Interviewer: The target is a large polyvalent protein-associated domain-containing protein from Pseudomonadota, possibly just one domain of it, and the binder is a 66-residue minibinder.

Target sequence: MKGNELGRYKDIKELRLKAKLYALNFTGQKFSNIETGNEIAVAMSGVKHTIAGAGEDLIKTIPAIPELIKTAKLFEKKTDKHGDVNSLGVEIYQAKLNIAGKEKEIVMTVKHWKDGRRYYDHGYMK

Starting design: SVQADIVRFFKDLLQEALDANNTGLIRQQAAAEPRLRLSPGYKRELRRAIRKYRRLAAAAERRRRQ

How does it sit?

Designer: Its first two helices lie against a mostly helical patch, where target Leu17, Leu21, Leu24 and Met44 offer hydrophobic surface among charged residues. Binder Phe9, Phe10 and Leu13 come from the first helix, and Leu25, Gln28 and Gln29 from the second. Binder Glu16 forms a salt bridge with target Lys20, and binder Asn22 hydrogen-bonds to target Glu14. Every structure here, and every gain, loss or tie, is computed rather than measured.

Interviewer: The first trial is F10A/E16Q/R37L. Binder Phe10 rests on target Leu24, Glu16 meets target Leu17 and Lys20, and loop residue Arg37 grazes target Gln29. What happens?

Designer: Computed binding goes down sharply, and no reliable placement emerges. Losing both an aromatic ring and a charge partner could explain it, but the mutations can't be separated. The starting design stays the baseline.

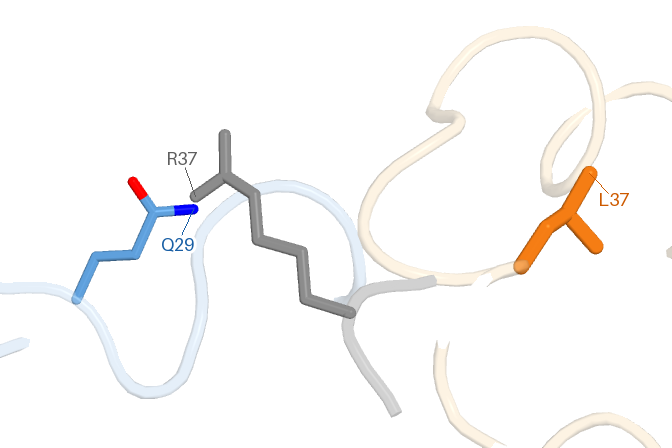
R37L near target Gln29, with the variant laid onto the earlier pose; old side chains are gray, new ones orange and target residues blue. Here and below, any dashes link polar atoms that lie close in one sampled model; the text counts only contacts that most of the models share.

Interviewer: What about D5E/D12E? Neither aspartate, both in the binder's first helix, holds a lasting contact.

Designer: That pair comes out ahead in the prediction and becomes the baseline. Glu12 forms a salt bridge with target Lys48, and binder Leu13 picks up target Leu24, while Glu5 makes no regular contact. Glutamate's extra carbon probably brings the charge within reach, and it also suits a helix better than aspartate.

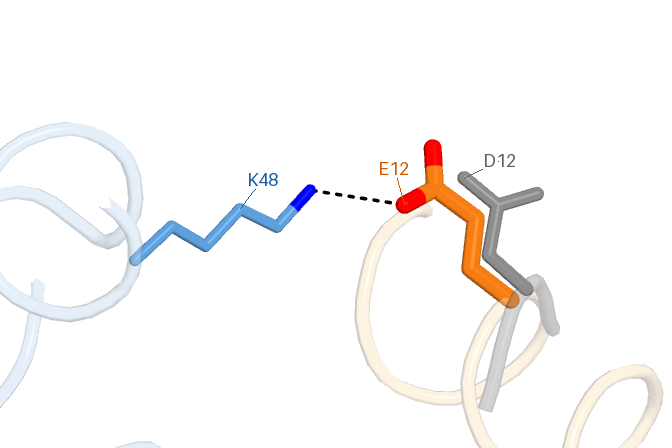
D12E beside target Lys48.

Interviewer: In V2S/R35Y, binder Val2 lies against target Gly28, and Arg35, in the second helix, brushes target Asn25.

Designer: The variant is predicted to bind better, so both mutations carry forward. Yet Ser2 only skims Gly28, Tyr35 has no settled partner, and binder Leu13 loses target Leu24. The contacts don't explain the gain.

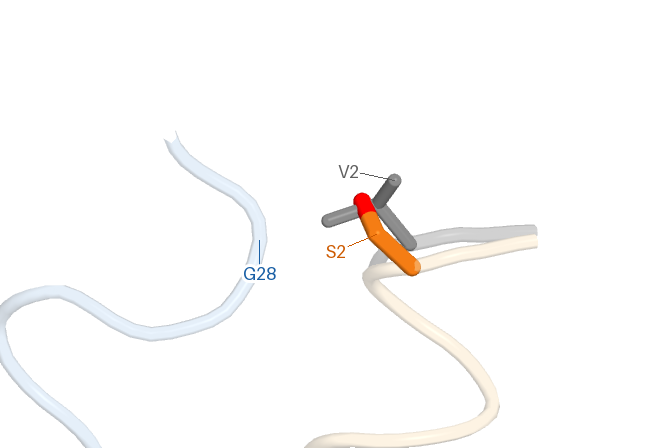
V2S beside target Gly28.

Interviewer: How does F9H/L13A/E16V fare? Binder Phe9 currently meets target Met44 and Lys48, Leu13 covers target Lys20 and Leu21, and Glu16 has its usual partners.

Designer: It is predicted to be severely damaging, with no dependable model of the complex. Histidine is more polar, alanine much smaller and valine uncharged, so the first helix plausibly loses both packing and its Lys20 bridge.

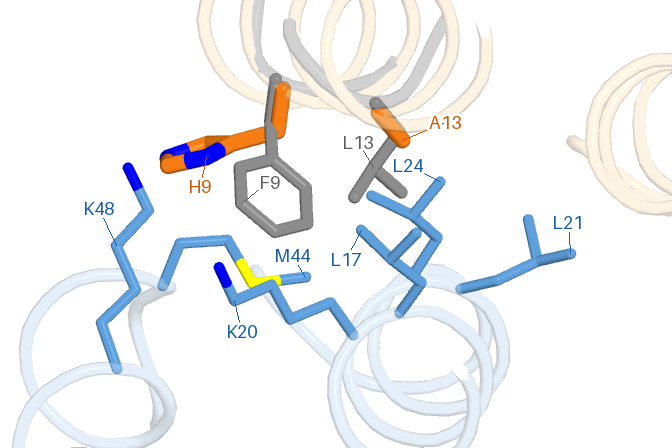
F9H and L13A, laid onto the earlier pose, among target Leu17, Lys20, Leu21, Leu24, Met44 and Lys48.

Interviewer: Take A17L/Q29L/Y35R. Binder Ala17 just reaches the target's own Leu17, binder Gln29 lies against target Leu21, and Tyr35 has no regular contact.

Designer: Computed binding goes up substantially, making this the baseline. Binder Leu17 now nestles against target Leu17, Leu29 sits on target Leu21, and the restored Arg35 brushes target Asn25. Meanwhile binder Leu25, Gln28 and Leu36 give up their packing with target Leu17, Leu21 and Leu24, respectively. Matching leucines to a hydrophobic surface is the likely benefit, though no single mutation can take the credit.

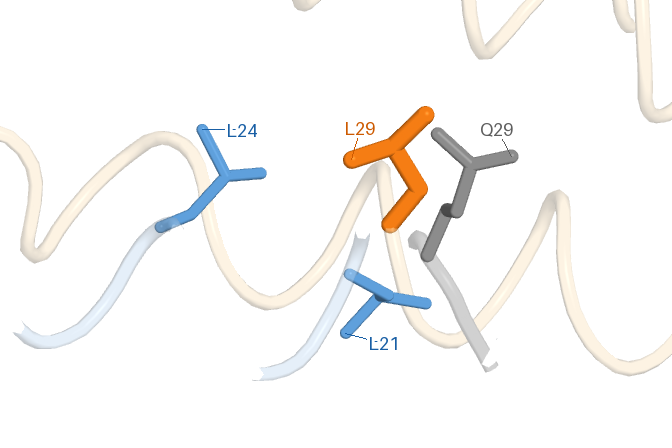
Q29L beside target Leu21 and Leu24.

Interviewer: And F9W/L13M? Binder Phe9 now spans target Lys20, Leu24, Met44 and Lys48, while Leu13 still covers target Lys20 and Leu21.

Designer: They come out far behind in the prediction. Both new residues keep the same partners, so the contacts alone don't account for it. Perhaps the larger tryptophan or the more flexible methionine fits this spot less closely.

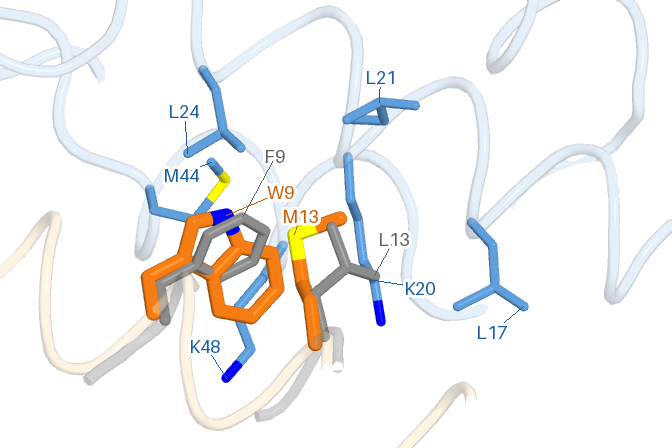
F9W and L13M among target Leu17, Lys20, Leu21, Leu24, Met44 and Lys48.

Interviewer: E16Y/N22R changes binder Glu16, which bridges to target Lys20, and loop residue Asn22, which hydrogen-bonds to target Glu14.

Designer: This version is predicted to bind much worse, and its position on the target is uncertain. Tyrosine cannot keep the salt bridge. Arginine could in principle pair with Glu14, but it is much longer than asparagine and may be repelled by nearby target lysines.

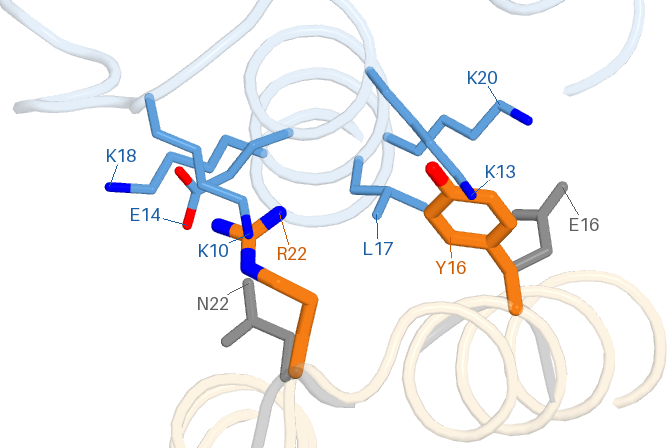
E16Y and N22R, laid onto the earlier pose, near target Lys10, Lys13, Glu14, Leu17, Lys18 and Lys20.

Interviewer: With I6Y/L36M, binder Ile6 lightly touches target Leu24, Thr27 and Gly28, and loop residue Leu36 grazes target Leu24.

Designer: The pair is predicted to be tolerated, with about the same result, so the baseline stands. Tyr6 hydrogen-bonds to the backbone of target Leu24 and leans on Leu24 and Thr27. Met36 has no lasting contact, and binder Leu25 gains target Leu21. These edge contacts may add little, or the mutations may offset each other.

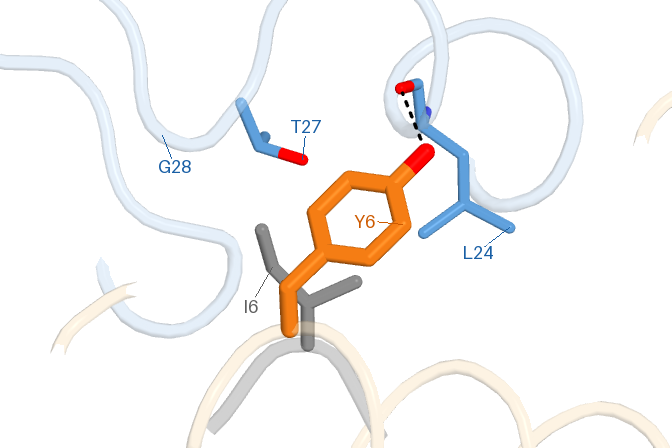
I6Y beside target Leu24, Thr27 and Gly28.

Interviewer: What does R8Q/A20P do? Binder Arg8 has no regular target partner, and Ala20, late in the first helix, skims target Lys13 and Leu17.

Designer: Computed binding drops a long way. Neither new residue holds a contact, and the interface shifts. Binder Asp19 gains a salt bridge to target Lys13, and Leu25 and Gln28 regain target Leu17 and Leu21. However, binder Leu13 loses target Leu21, and Asn22 loses its hydrogen bond. Proline lacks the backbone NH a helix uses, so it may distort this end, though R8Q could also contribute.

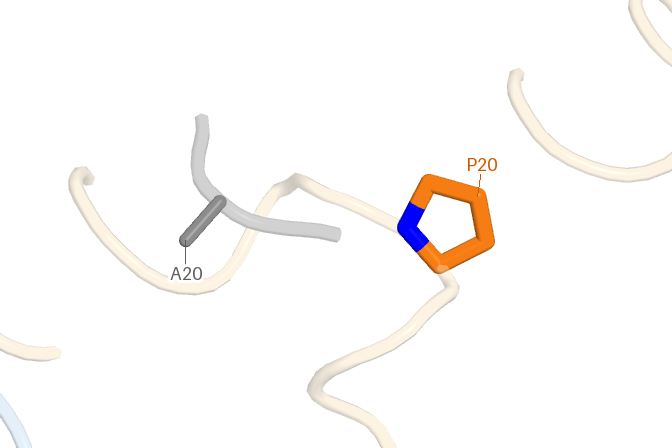
A20P, with the old binder laid onto the new pose and no target residue close enough to draw.

Interviewer: In F10L/L17V, binder Phe10 rests on target Leu24, and binder Leu17 on target Leu17.

Designer: The prediction puts this one well behind. Both replacements keep their partners, and binder Leu13 and Leu25 also reach target Leu17. Smaller side chains may fill the space less well, and valine is less suited to a helix.

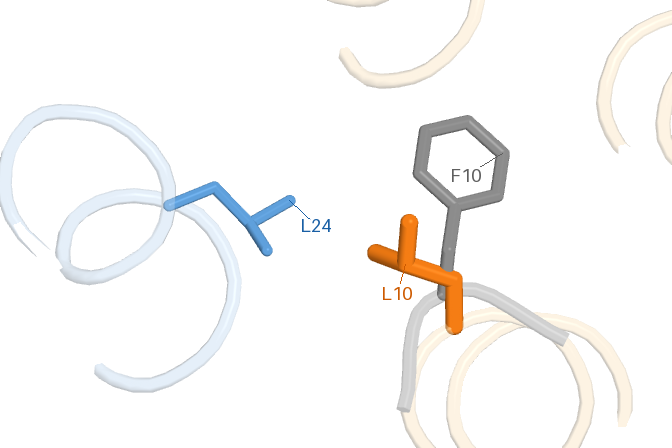
F10L beside target Leu24.

Interviewer: Consider R8Y/F9L/L25Q. Binder Arg8 has no settled contact, Phe9 occupies its site between target Lys20, Leu24, Met44 and Lys48, and Leu25 now lies along target Lys18.

Designer: It is predicted to bind far worse, with no trustworthy pose. Leucine lacks Phe9's broad ring, and glutamine is a polar substitute where Leu25 probably covers the lysine's carbon chain. Any of the mutations might be responsible.

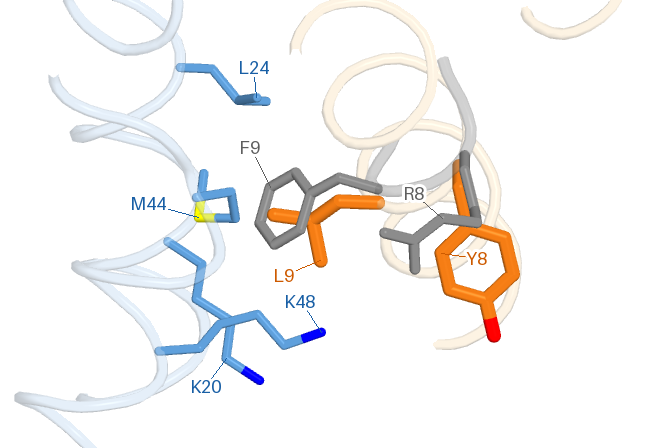
F9L and R8Y, with target Lys20, Leu24, Met44 and Lys48.

Interviewer: And L25H/L36E? That replaces binder Leu25, against target Lys18, and Leu36, at the fringe of target Leu24.

Designer: These are predicted to be very damaging, leaving the binding arrangement unresolved. Both trade a hydrophobic side chain for a polar one, which could weaken the interface or the binder's own fold. Position 36 accepted methionine alongside I6Y, but a charge is a bigger departure.

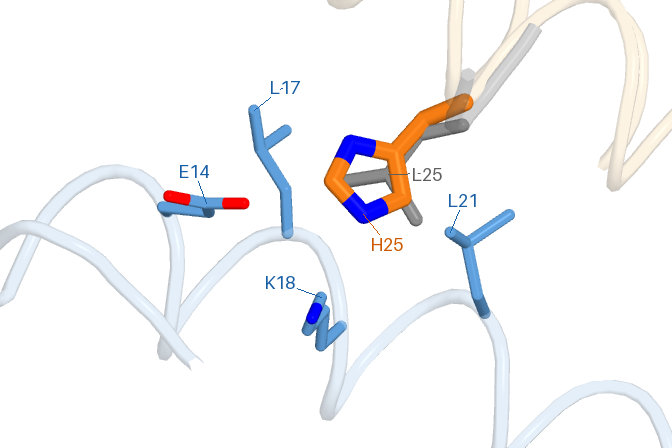
L25H near target Glu14, Leu17, Lys18 and Leu21.

Interviewer: L13F/E16D/L36F alters binder Leu13 over target Lys20 and Leu21, Glu16 at target Leu17 and Lys20, and Leu36 beside target Leu24.

Designer: Computed binding falls steeply, and the binder finds no convincing placement. Phenylalanine may crowd position 13, where alanine and methionine also appeared in losing variants. Aspartate keeps the charge at 16 but may be too short to reach Lys20.

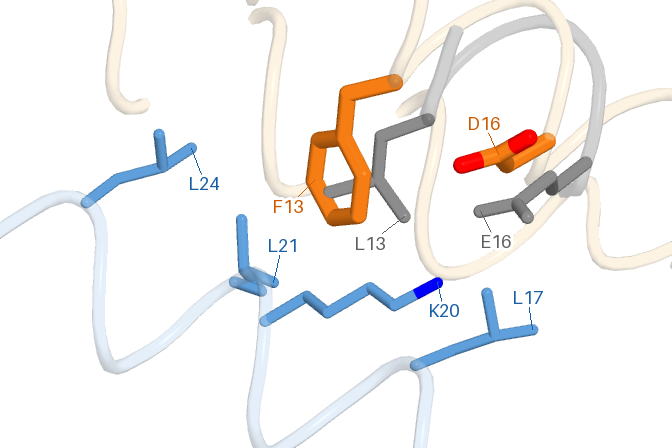
L13F and E16D among target Leu17, Lys20, Leu21 and Leu24.

Interviewer: How about E12M/E16Q? These binder glutamates form salt bridges with target Lys48 and Lys20, respectively, and Glu16 also touches target Leu17.

Designer: The variant comes out far behind in the prediction. Met12 only brushes Lys48, while Gln16 keeps Leu17 but loses its bridge. Since glutamine is close to glutamate in shape, this suggests that charge matters, at one position or both.

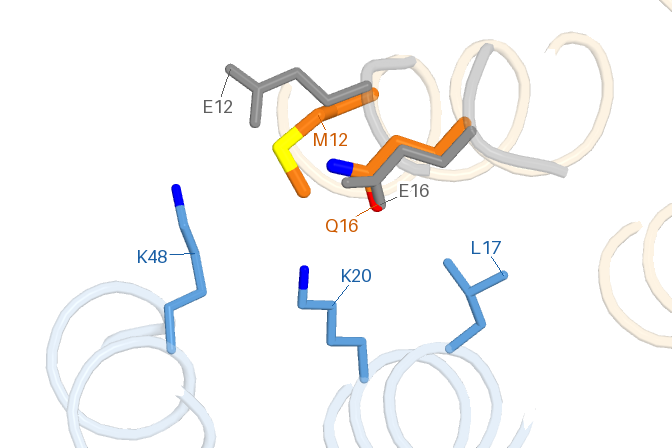
E16Q and E12M with target Leu17, Lys20 and Lys48.

Interviewer: F9I/E16V changes binder Phe9, at the site formed by target Lys20, Leu24, Met44 and Lys48, and Glu16, at target Leu17 and Lys20.

Designer: Predicted binding is much worse, and no credible complex forms. Isoleucine lacks the flat ring, valine lacks the charge, and both branch close to the backbone, which tends to disfavor a helix.

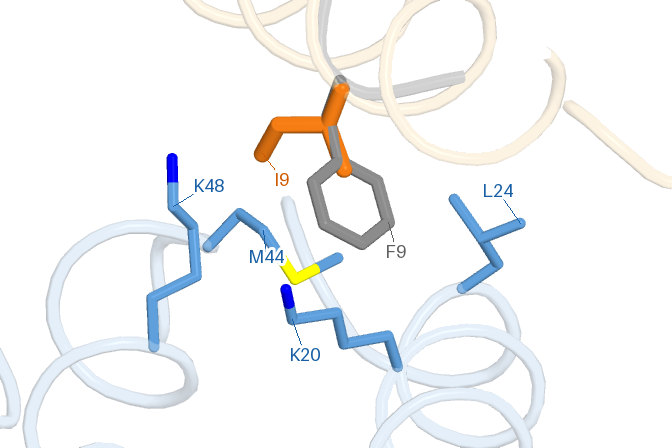
F9I, laid onto the earlier pose, among target Lys20, Leu24, Met44 and Lys48.

Interviewer: What happens with F10M/L17M/R35W? Binder Phe10 meets target Leu24, binder Leu17 meets target Leu17, and Arg35 grazes target Asn25.

Designer: Computed binding goes down heavily. Met10 keeps Leu24, Met17 reaches target Leu17 and Leu21, and Trp35 holds no contact. Binder Leu25 gains target Leu17 as Glu16 loses it. The flexible methionines may fit less snugly, but the contacts give no clear cause.

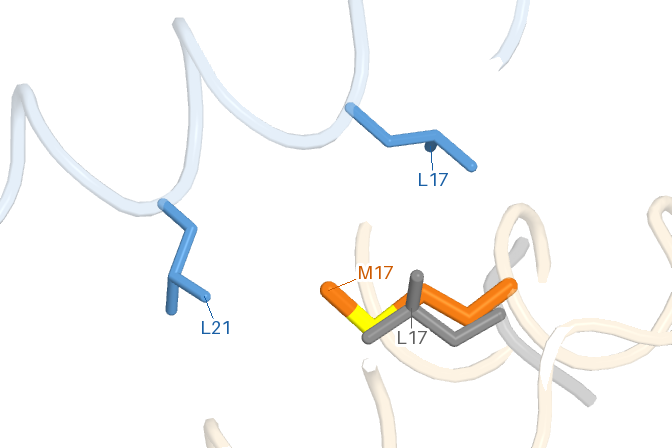
L17M beside target Leu17 and Leu21.

Interviewer: In R8Y/L29V, binder Arg8 has no regular partner and Leu29 sits on target Leu21.

Designer: That pair is predicted to be strongly damaging. Tyr8 makes no lasting contact, and Val29 still meets Leu21. The shorter valine may cover it less well and weaken the second helix. Still, every variant replacing Arg8 does badly, so a role within the binder is possible.

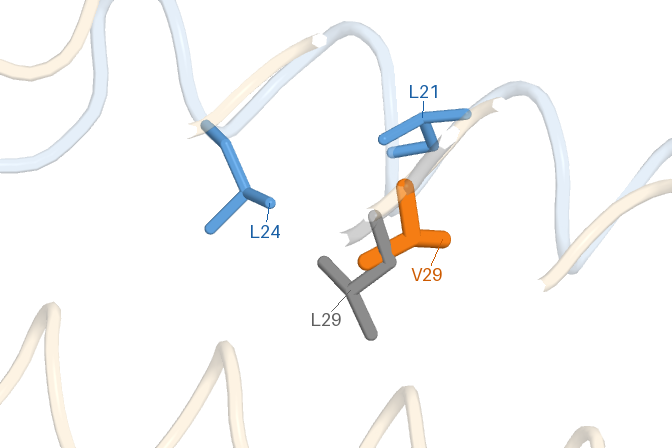
L29V beside target Leu21 and Leu24.

Interviewer: Which design is best overall?

Designer: The baseline from A17L/Q29L/Y35R. It differs from the start by V2S/D5E/D12E/A17L/Q29L, with position 35 back to arginine. It is predicted to bind far better than the start, with a confidently modelled interface.

Final design: SSQAEIVRFFKELLQELLDANNTGLIRQLAAAEPRLRLSPGYKRELRRAIRKYRRLAAAAERRRRQ

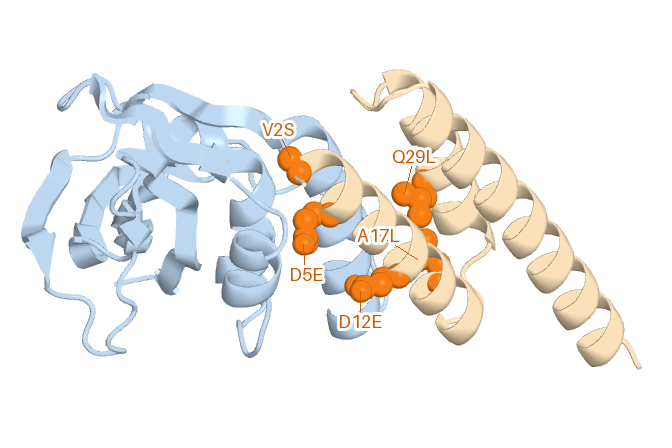
The whole final complex, with the target pale blue, the binder pale orange and side chains that differ from the start as orange spheres.

Interviewer: So what does this target want from a binder?

Designer: The predictions favor a closely fitted hydrophobic face with acidic residues alongside. That means phenylalanine at binder position 9, against target Lys20, Leu24, Met44 and Lys48, and at 10, against Leu24. It means leucines at 13, 17, 25 and 29, covering target Leu17, Leu21 and the side chains of Lys18 and Lys20. Glutamates at 12 and 16 pair with target Lys48 and Lys20, and binder Asn22 hydrogen-bonds to target Glu14.

The predictions disfavor resizing those hydrophobic residues or making them polar, neutralizing or shortening the glutamates, and putting proline in the first helix. Extra contacts at the edge bring no evident gain. Because every trial combines mutations, these preferences are firmer as a pattern than at any single position.